The target is a Vta1/callose synthase N-terminal domain-containing protein from flowering plants (Mesangiospermae), and the sequence used here may be just one domain of it. The site is a largely helical surface edged by loops, with a mix of nonpolar and charged side chains. The binder is a 74-residue minibinder.

Target sequence: MANDNEPAKLLLPYLQRADELQKHEPLVAYYCRLYAMERGLKIPQSDRTKTTNSLLVSLMKQLEKDKKSTQVGPEDNLYLEGFALNVFGKADKQDRAGRADLNTAKTFYAASIFFEILNQFGPVQPDLEQKQKYAAWKAADIRKALKEGRKPVAGPPAGDEDLSVPLSSPRSWDY

Starting binder: MDEQIRRYLRILRELARELFESIERFLRFMENGDGGDEETEEEREDIAEDIVLLALMINMRLSELRFVVRQSRR

The predicted pose of the binder on its target:
Amino acid sequence: MANDNEPAKLLLPYLQRADELQKHEPLVAYYCRLYAMERGLKIPQSDRTKTTNSLLVSLMKQLEKDKKSTQVGPEDNLYLEGFALNVFGKADKQDRAGRADLNTAKTFYAASIFFEILNQFGPVQPDLEQKQKYAAWKAADIRKALKEGRKPVAGPPAGDEDLSVPLSSPRSWDY
Amino acid sequence: MDEQIRRYLRILRELARELFESIERFLRFMENGDGGDEETEEEREDIAEDIVLLALMINMRLSELRFVVRQSRR
Repeated sequence: MANDNEPAKLLLPYLQRADELQKHEPLVAYYCRLYAMERGLKIPQSDRTKTTNSLLVSLMKQLEKDKKSTQVGPEDNLYLEGFALNVFGKADKQDRAGRADLNTAKTFYAASIFFEILNQFGPVQPDLEQKQKYAAWKAADIRKALKEGRKPVAGPPAGDEDLSVPLSSPRSWDY
Repeated sequence: MDEQIRRYLRILRELARELFESIERFLRFMENGDGGDEETEEEREDIAEDIVLLALMINMRLSELRFVVRQSRR
């Protein structure tokens, strides 16, 4: 009950990806946490709980520590872009081959998060924005099919129905 | 490159605005002098922590801007 409206939950998608990547992709983990910190600071003080404020303090300490060991550079946006595209491509390949499973959905969701954090470098190009939305939608579509006991439909929506492509939240915890 | 510099400057401007507002809010608590109340003291401390967090975020974004500016000179 006390956690139903916890504002810190807004930050979990980014922090969970950072934790998963800490050992193998520390630069991506760093920018996930930096993006989360900026979003957390935009939560109005009147809406924050003690839990939210404590998380922001802890997150800032983590960022200060990681900055000392992380080689931040002027082309980091390109590195993260390539990383997001690589994660997307792995899920897209499985999906188009008709082999989408729960892991495919999780990988599409992760890709949507990695595309989202690119916004901290400035507006993303329309192509990347479309991939972000597609990845979030495919993650949900695959999960829905699996929950209903159906085989996920491979690839993007059929031709003429493209104009009615569903828009879904990329931050849904149920995916 | 000029567009990338402009984006960092916009980020910094927003952080600076939030920092200014937090300082103004803290100063107002000092002027009201509510003294002794646990909720008032906790709220004041939360505002002070925000001031620190915003300053640290500005420092991190300045480091990134420095790299971008150096690249544009090469």

The binder's second helix makes most of the contacts, lying across target residues such as L34, M37, L41 and M60, while its first helix reaches the loop around target G122. Every structure and outcome here comes from computation, and no affinity has been measured. Each mutant is compared with the template, meaning the best design so far, which at first is the starting binder.

## Position 22: serine to tyrosine

The first mutant carries S22→Y, and its predicted affinity for the target holds steady. In the binder's first helix, S22 has no consistent contact with the target. The longer tyrosine reaches target R48 and forms a hydrogen bond, and binder R25 picks up another with target Q45.

Hydrogen bonds near the edge of an interface often just replace bonds to water, which may be why these earn so little. The template keeps its serine.

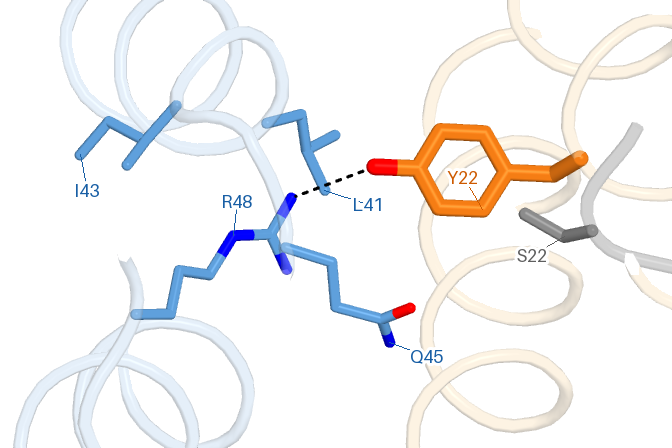
S22→Y beside target L41, I43, Q45 and R48, with the old side chain in gray, the new one in orange and the target's residues in blue. Throughout, dashed lines are the polar contacts of just the one model drawn; the discussion ignores those that don't recur across predictions.

## Position 25: arginine to leucine

The sequence containing R25→L is predicted to bind about as tightly as the template. Binder R25, also in the first helix, only grazes target Q45, and leucine makes no lasting contact at all. Farther away, the hydrogen bond from binder S63 to target K67 disappears.

Neither contact appears to carry much weight, and the change is not kept.

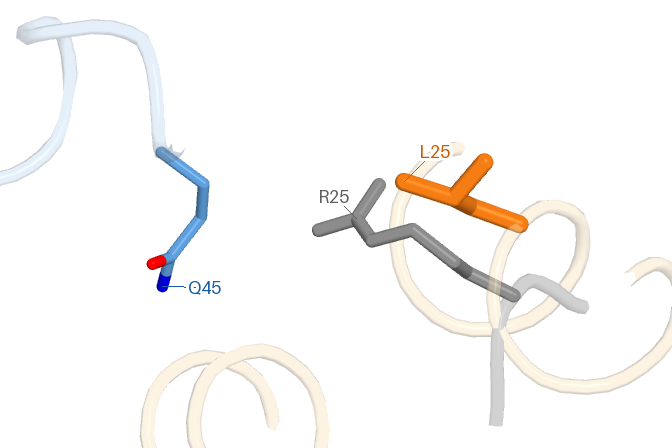
R25→L and the nearby target residue Q45.

## Position 42: glutamate to glutamine

In the model, E42→Q seems not to matter for binding. E42, in the binder's second helix, rests against target K50 and forms a salt bridge with it. Glutamine is similar in size but uncharged, and it lets go of the lysine. Binder L53 also loses contact with target L56.

A salt bridge between flexible, water-exposed side chains can be worth very little, and this one looks dispensable. The template stays as it is.

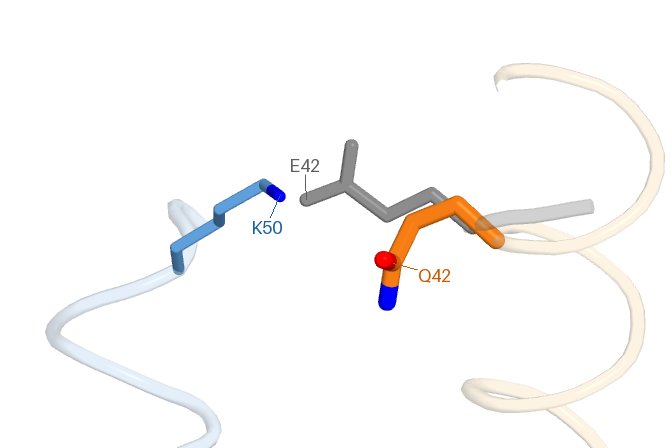
E42→Q shown with target K50.

## Position 7: arginine to methionine

With R7→M, computed affinity is maintained. R7 sits early in the binder's first helix and leans on target F121 and G122. Methionine keeps the contact with F121 alone.

A long, uncharged side chain can plausibly stand in for the nonpolar stem of arginine here. It offers no advantage, though, so R7 remains.

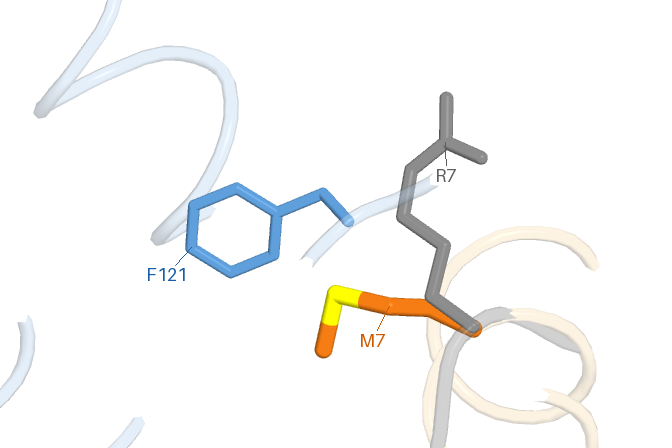
R7→M next to target F121, with the old binder laid onto the new pose.

## Position 56: leucine to methionine

The L56→M mutant is expected to hold the target with essentially unchanged tightness. Binder L56, in the second helix, lies against target M60 and E64, and methionine meets the same residues.

Both side chains are nonpolar and similar in volume, so the surface apparently accepts either a branched or an unbranched shape. The template keeps leucine.

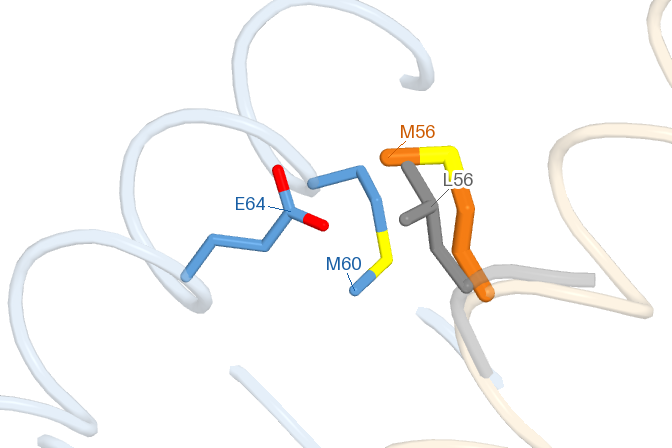
L56→M against target M60 and E64.

## Position 18: glutamate to glutamine

E18→Q appears to make little difference to predicted binding. From the binder's first helix, E18 just brushes target L41 and K42. Glutamine, whose amide can donate a hydrogen bond, makes one to the backbone of target L41. Meanwhile, binder S63 loses its bond to target K67.

The gain and the loss may cancel, or both may be too small to count. The change is not carried forward.

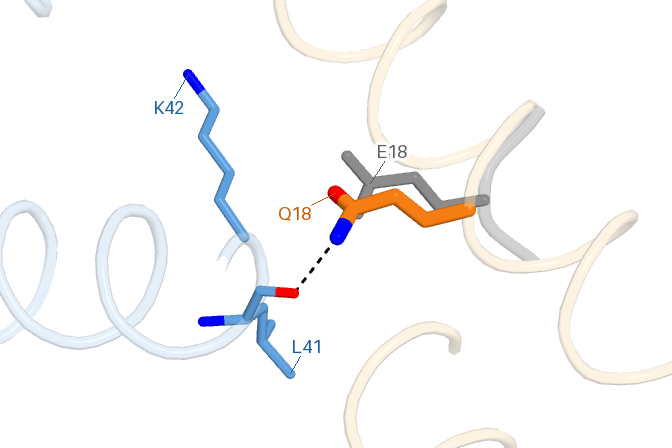
E18→Q near target L41 and K42.

## Position 14: glutamate to phenylalanine

Next is E14→F, and predicted affinity improves. E14, in the binder's first helix, has no stable partner on the target, whereas the phenylalanine ring settles against target K42. Lysine is charged only at its tip, and the hydrocarbon chain below makes a good surface for an aromatic ring.

Other contacts shift too. Binder R7 gains a salt bridge with target E38 and a hydrogen bond to the backbone of target N119, though it also comes close to the like charge of K42. Binder L53 slips off target L41. The benefit may come from the ring itself, from the rearrangement around it, or from both. This mutant becomes the template.

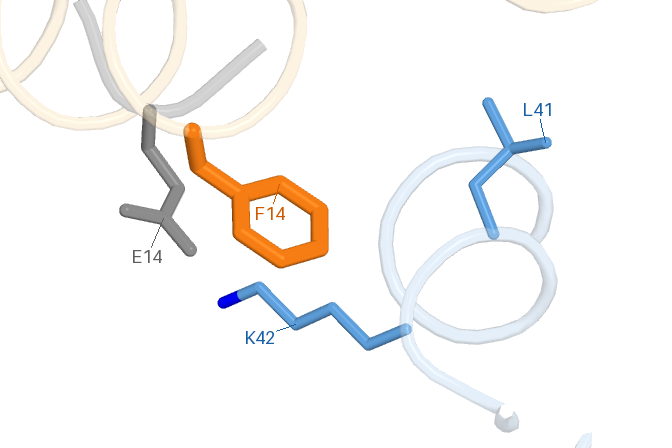
E14→F alongside target L41 and K42.

## Position 64: glutamate to tyrosine

The sequence with E64→Y is predicted to bind more loosely than the new template. Binder E64, in the second helix, skims target Y30, Y31, L34 and V72. Tyrosine makes similarly faint contact, now with Y31, V72 and P74.

Its neighbors fare worse: binder R7 and R61 both lose their contacts with target Q120, and binder F67 comes away from target V72. The ring seems to disturb the surrounding interface without finding a snug seat of its own. The template retains glutamate.

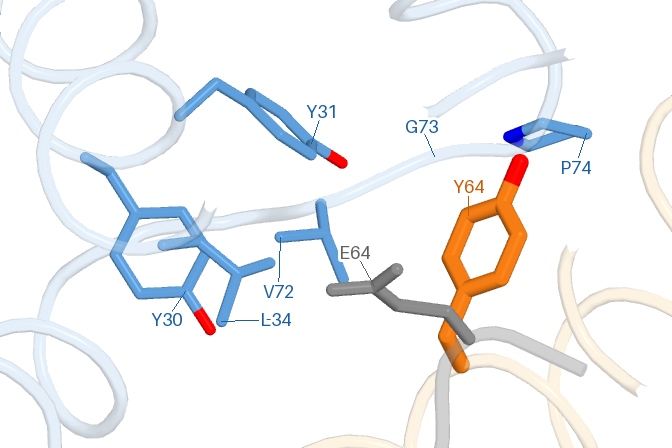
E64→Y with target Y30, Y31, L34, V72, G73 and P74.

## Position 60: methionine to phenylalanine

M60→F seems to help predicted binding a great deal. In the template, this second-helix methionine already nestles among target L34, M60, L63, E64 and K67. Phenylalanine keeps all of those contacts and adds target Y30. Binder F67 also gains target G73, while binder R7 gives up target F121.

This pocket is lined by nonpolar side chains and the stems of charged ones. A broad, rigid ring probably fills it more completely than methionine does, and it has less flexibility to lose on binding. The mutant takes over as the template, which now carries E14→F/M60→F.

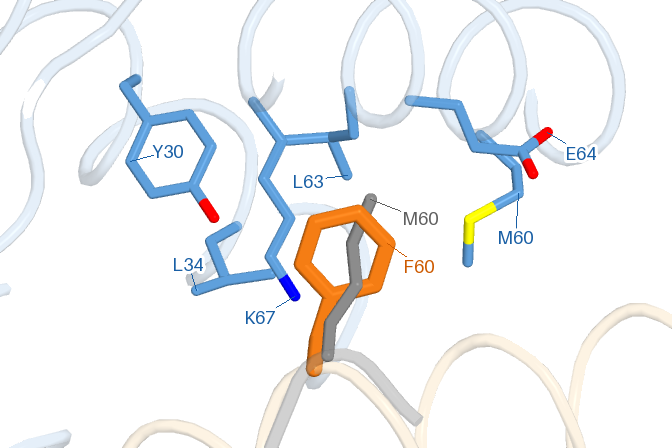
M60→F among target Y30, L34, M60, L63, E64 and K67.

## Position 3: glutamate to proline

For E3→P, modelled affinity stays about level. Binder E3 touches target P123, and proline does the same.

Proline usually disrupts a helix, but it is often tolerated in the first turn, where this residue sits. The contact apparently has no need of glutamate's charge. The template is unchanged.

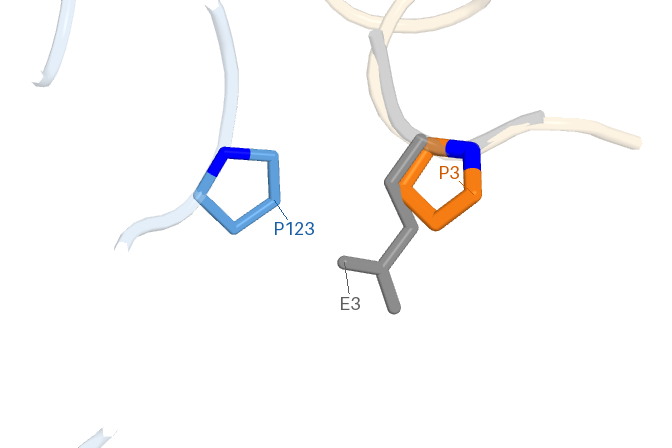
E3→P beside target P123.

## Position 57: methionine to phenylalanine

The M57→F mutant is predicted to bind far more loosely. Binder M57 lies at the center of the interface, reaching from the second helix to target L34, M37, E38, L41 and M60. Phenylalanine keeps these except for E38.

Around it, binder R61 loses its salt bridge with target E38, binder E49 leaves target V57, and binder L56 leaves target E64. New contacts, from binder Q4 to target N77 and from binder F14 and L53 to target L41, do not compensate.

This is the same substitution as at position 60, with the opposite result. A likely reason is that this spot needs a slim side chain that can bend, and a rigid ring forces the helix to sit differently. M57 stays.

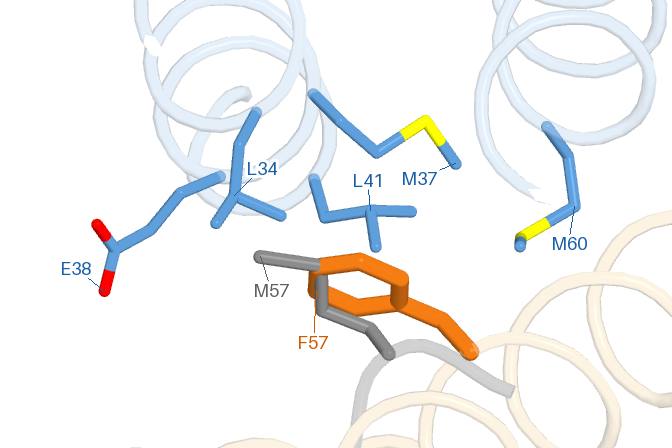
M57→F surrounded by target L34, M37, E38, L41 and M60.

## Position 7: arginine to histidine

R7→H seems to have little effect on computed binding. In the current template, binder R7 forms a salt bridge with target E38, hydrogen bonds to the backbone of N119 and rests on Q120 and G122, all while lying near the positive charge of K42. Histidine drops both the salt bridge and that repulsion. It still leans on Q120 and G122, and it bonds to the backbones of N119 and Q120.

Together with the earlier methionine mutant, this suggests that position 7 can meet this part of the target in several ways and does not need a positive charge. The template keeps arginine.

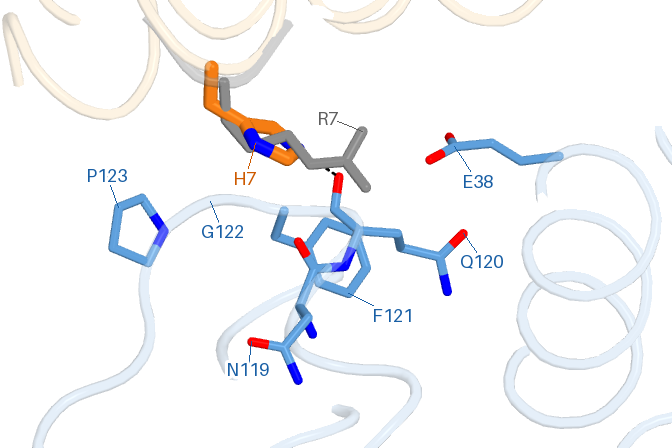
R7→H with target E38, N119, Q120, F121, G122 and P123.

## Position 50: aspartate to methionine

With D50→M, predicted affinity worsens sharply. D50, in the binder's second helix, forms a salt bridge with target R48. The mutant cannot be placed on the target with any confidence, so there are no reliable new contacts to describe.

Losing the charge pair is a plausible cause, but methionine is also larger, and this mutant alone cannot separate the two effects. The change is dropped.

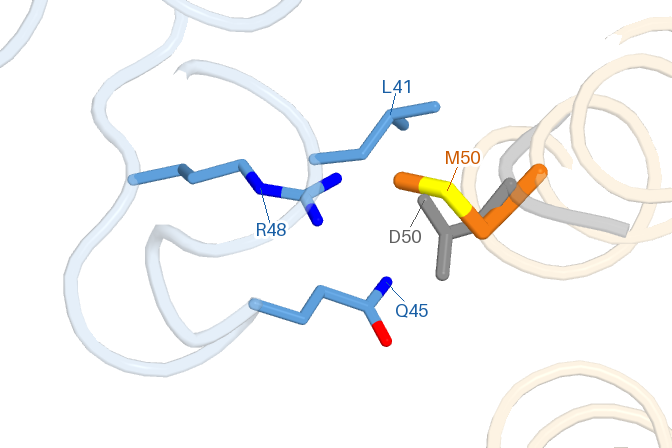
D50→M near target L41, Q45 and R48, with the mutant laid onto the earlier design's pose.

## Position 56: leucine to arginine

The sequence containing L56→R is expected to bind much more weakly. Like the leucine it replaces, arginine touches target M60, and it turns the packing against target E64 into a salt bridge. Binder F14 and L53 gain target L41, and binder F60 adds a backbone hydrogen bond to target K67. However, binder L54 loses L41 and binder E3 loses target P123, while binder R7 moves away from target K42.

Since methionine is tolerated here and arginine is not, the position probably needs to be nonpolar. Drawing a charge out of water next to target M60 may cost more than the salt bridge repays. The template keeps L56.

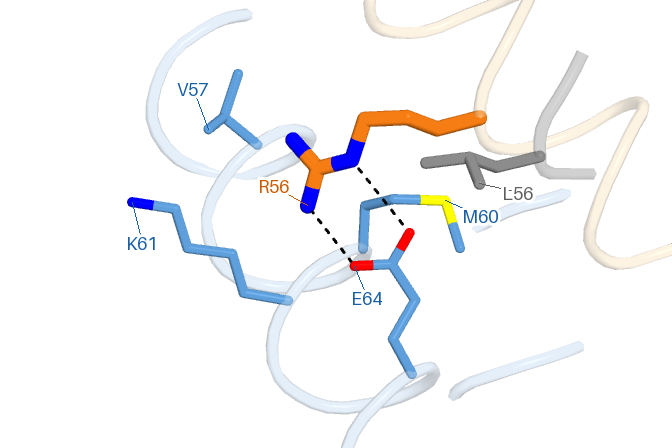
L56→R facing target V57, M60, K61 and E64.

## Position 50: aspartate to alanine

D50→A seems to hurt predicted binding badly. The salt bridge from binder D50 to target R48 is gone, and alanine makes only glancing contact with target Q45. Binder S22 gains a hydrogen bond to Q45, and binder F67 loses target V72.

A small replacement and a large one both fare poorly, so extra bulk cannot be the whole explanation. The shared loss is aspartate's negative charge, which points to the pairing with R48 as an anchor. D50 stays in the template.

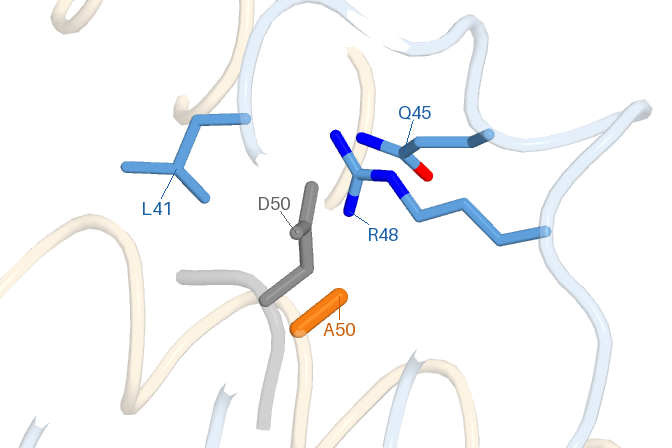
D50→A shown with target L41, Q45 and R48.

## What this target wants

The best design overall is the starting binder with E14→F/M60→F. It is predicted to bind far better than the start, and its modelled interface is confident.

Final binder: MDEQIRRYLRILRFLARELFESIERFLRFMENGDGGDEETEEEREDIAEDIVLLALMINFRLSELRFVVRQSRR

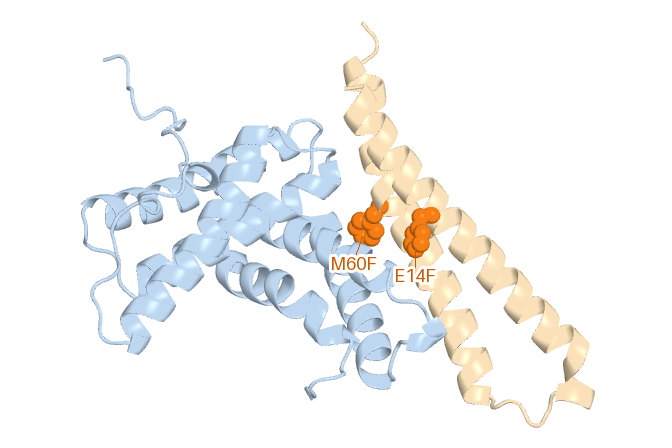
The whole final complex, with the target in pale blue, the binder in pale orange and the side chains that differ from the start as orange spheres.

The predictions favor a nonpolar face on the binder's second helix, with each side chain matched to its space. That means phenylalanine at position 60, in the pocket by target Y30, L34 and L63; flexible methionine at 57; and leucine or methionine at 56, against target M60. Binder L53, L54 and F67 extend this face, and R61 pairs with target E38, though none of these is tested directly.

Beyond that core, the predictions favor aspartate at binder position 50, opposite target R48, and phenylalanine at 14, against target K42. Binder positions 3, 7, 18, 22, 25 and 42 tolerate the changes tried, and neither adding nor removing polar contacts there makes much difference.

The changes to avoid, by the same predictions, are a rigid ring at binder position 57, arginine at 56, tyrosine at 64 and loss of the negative charge at 50.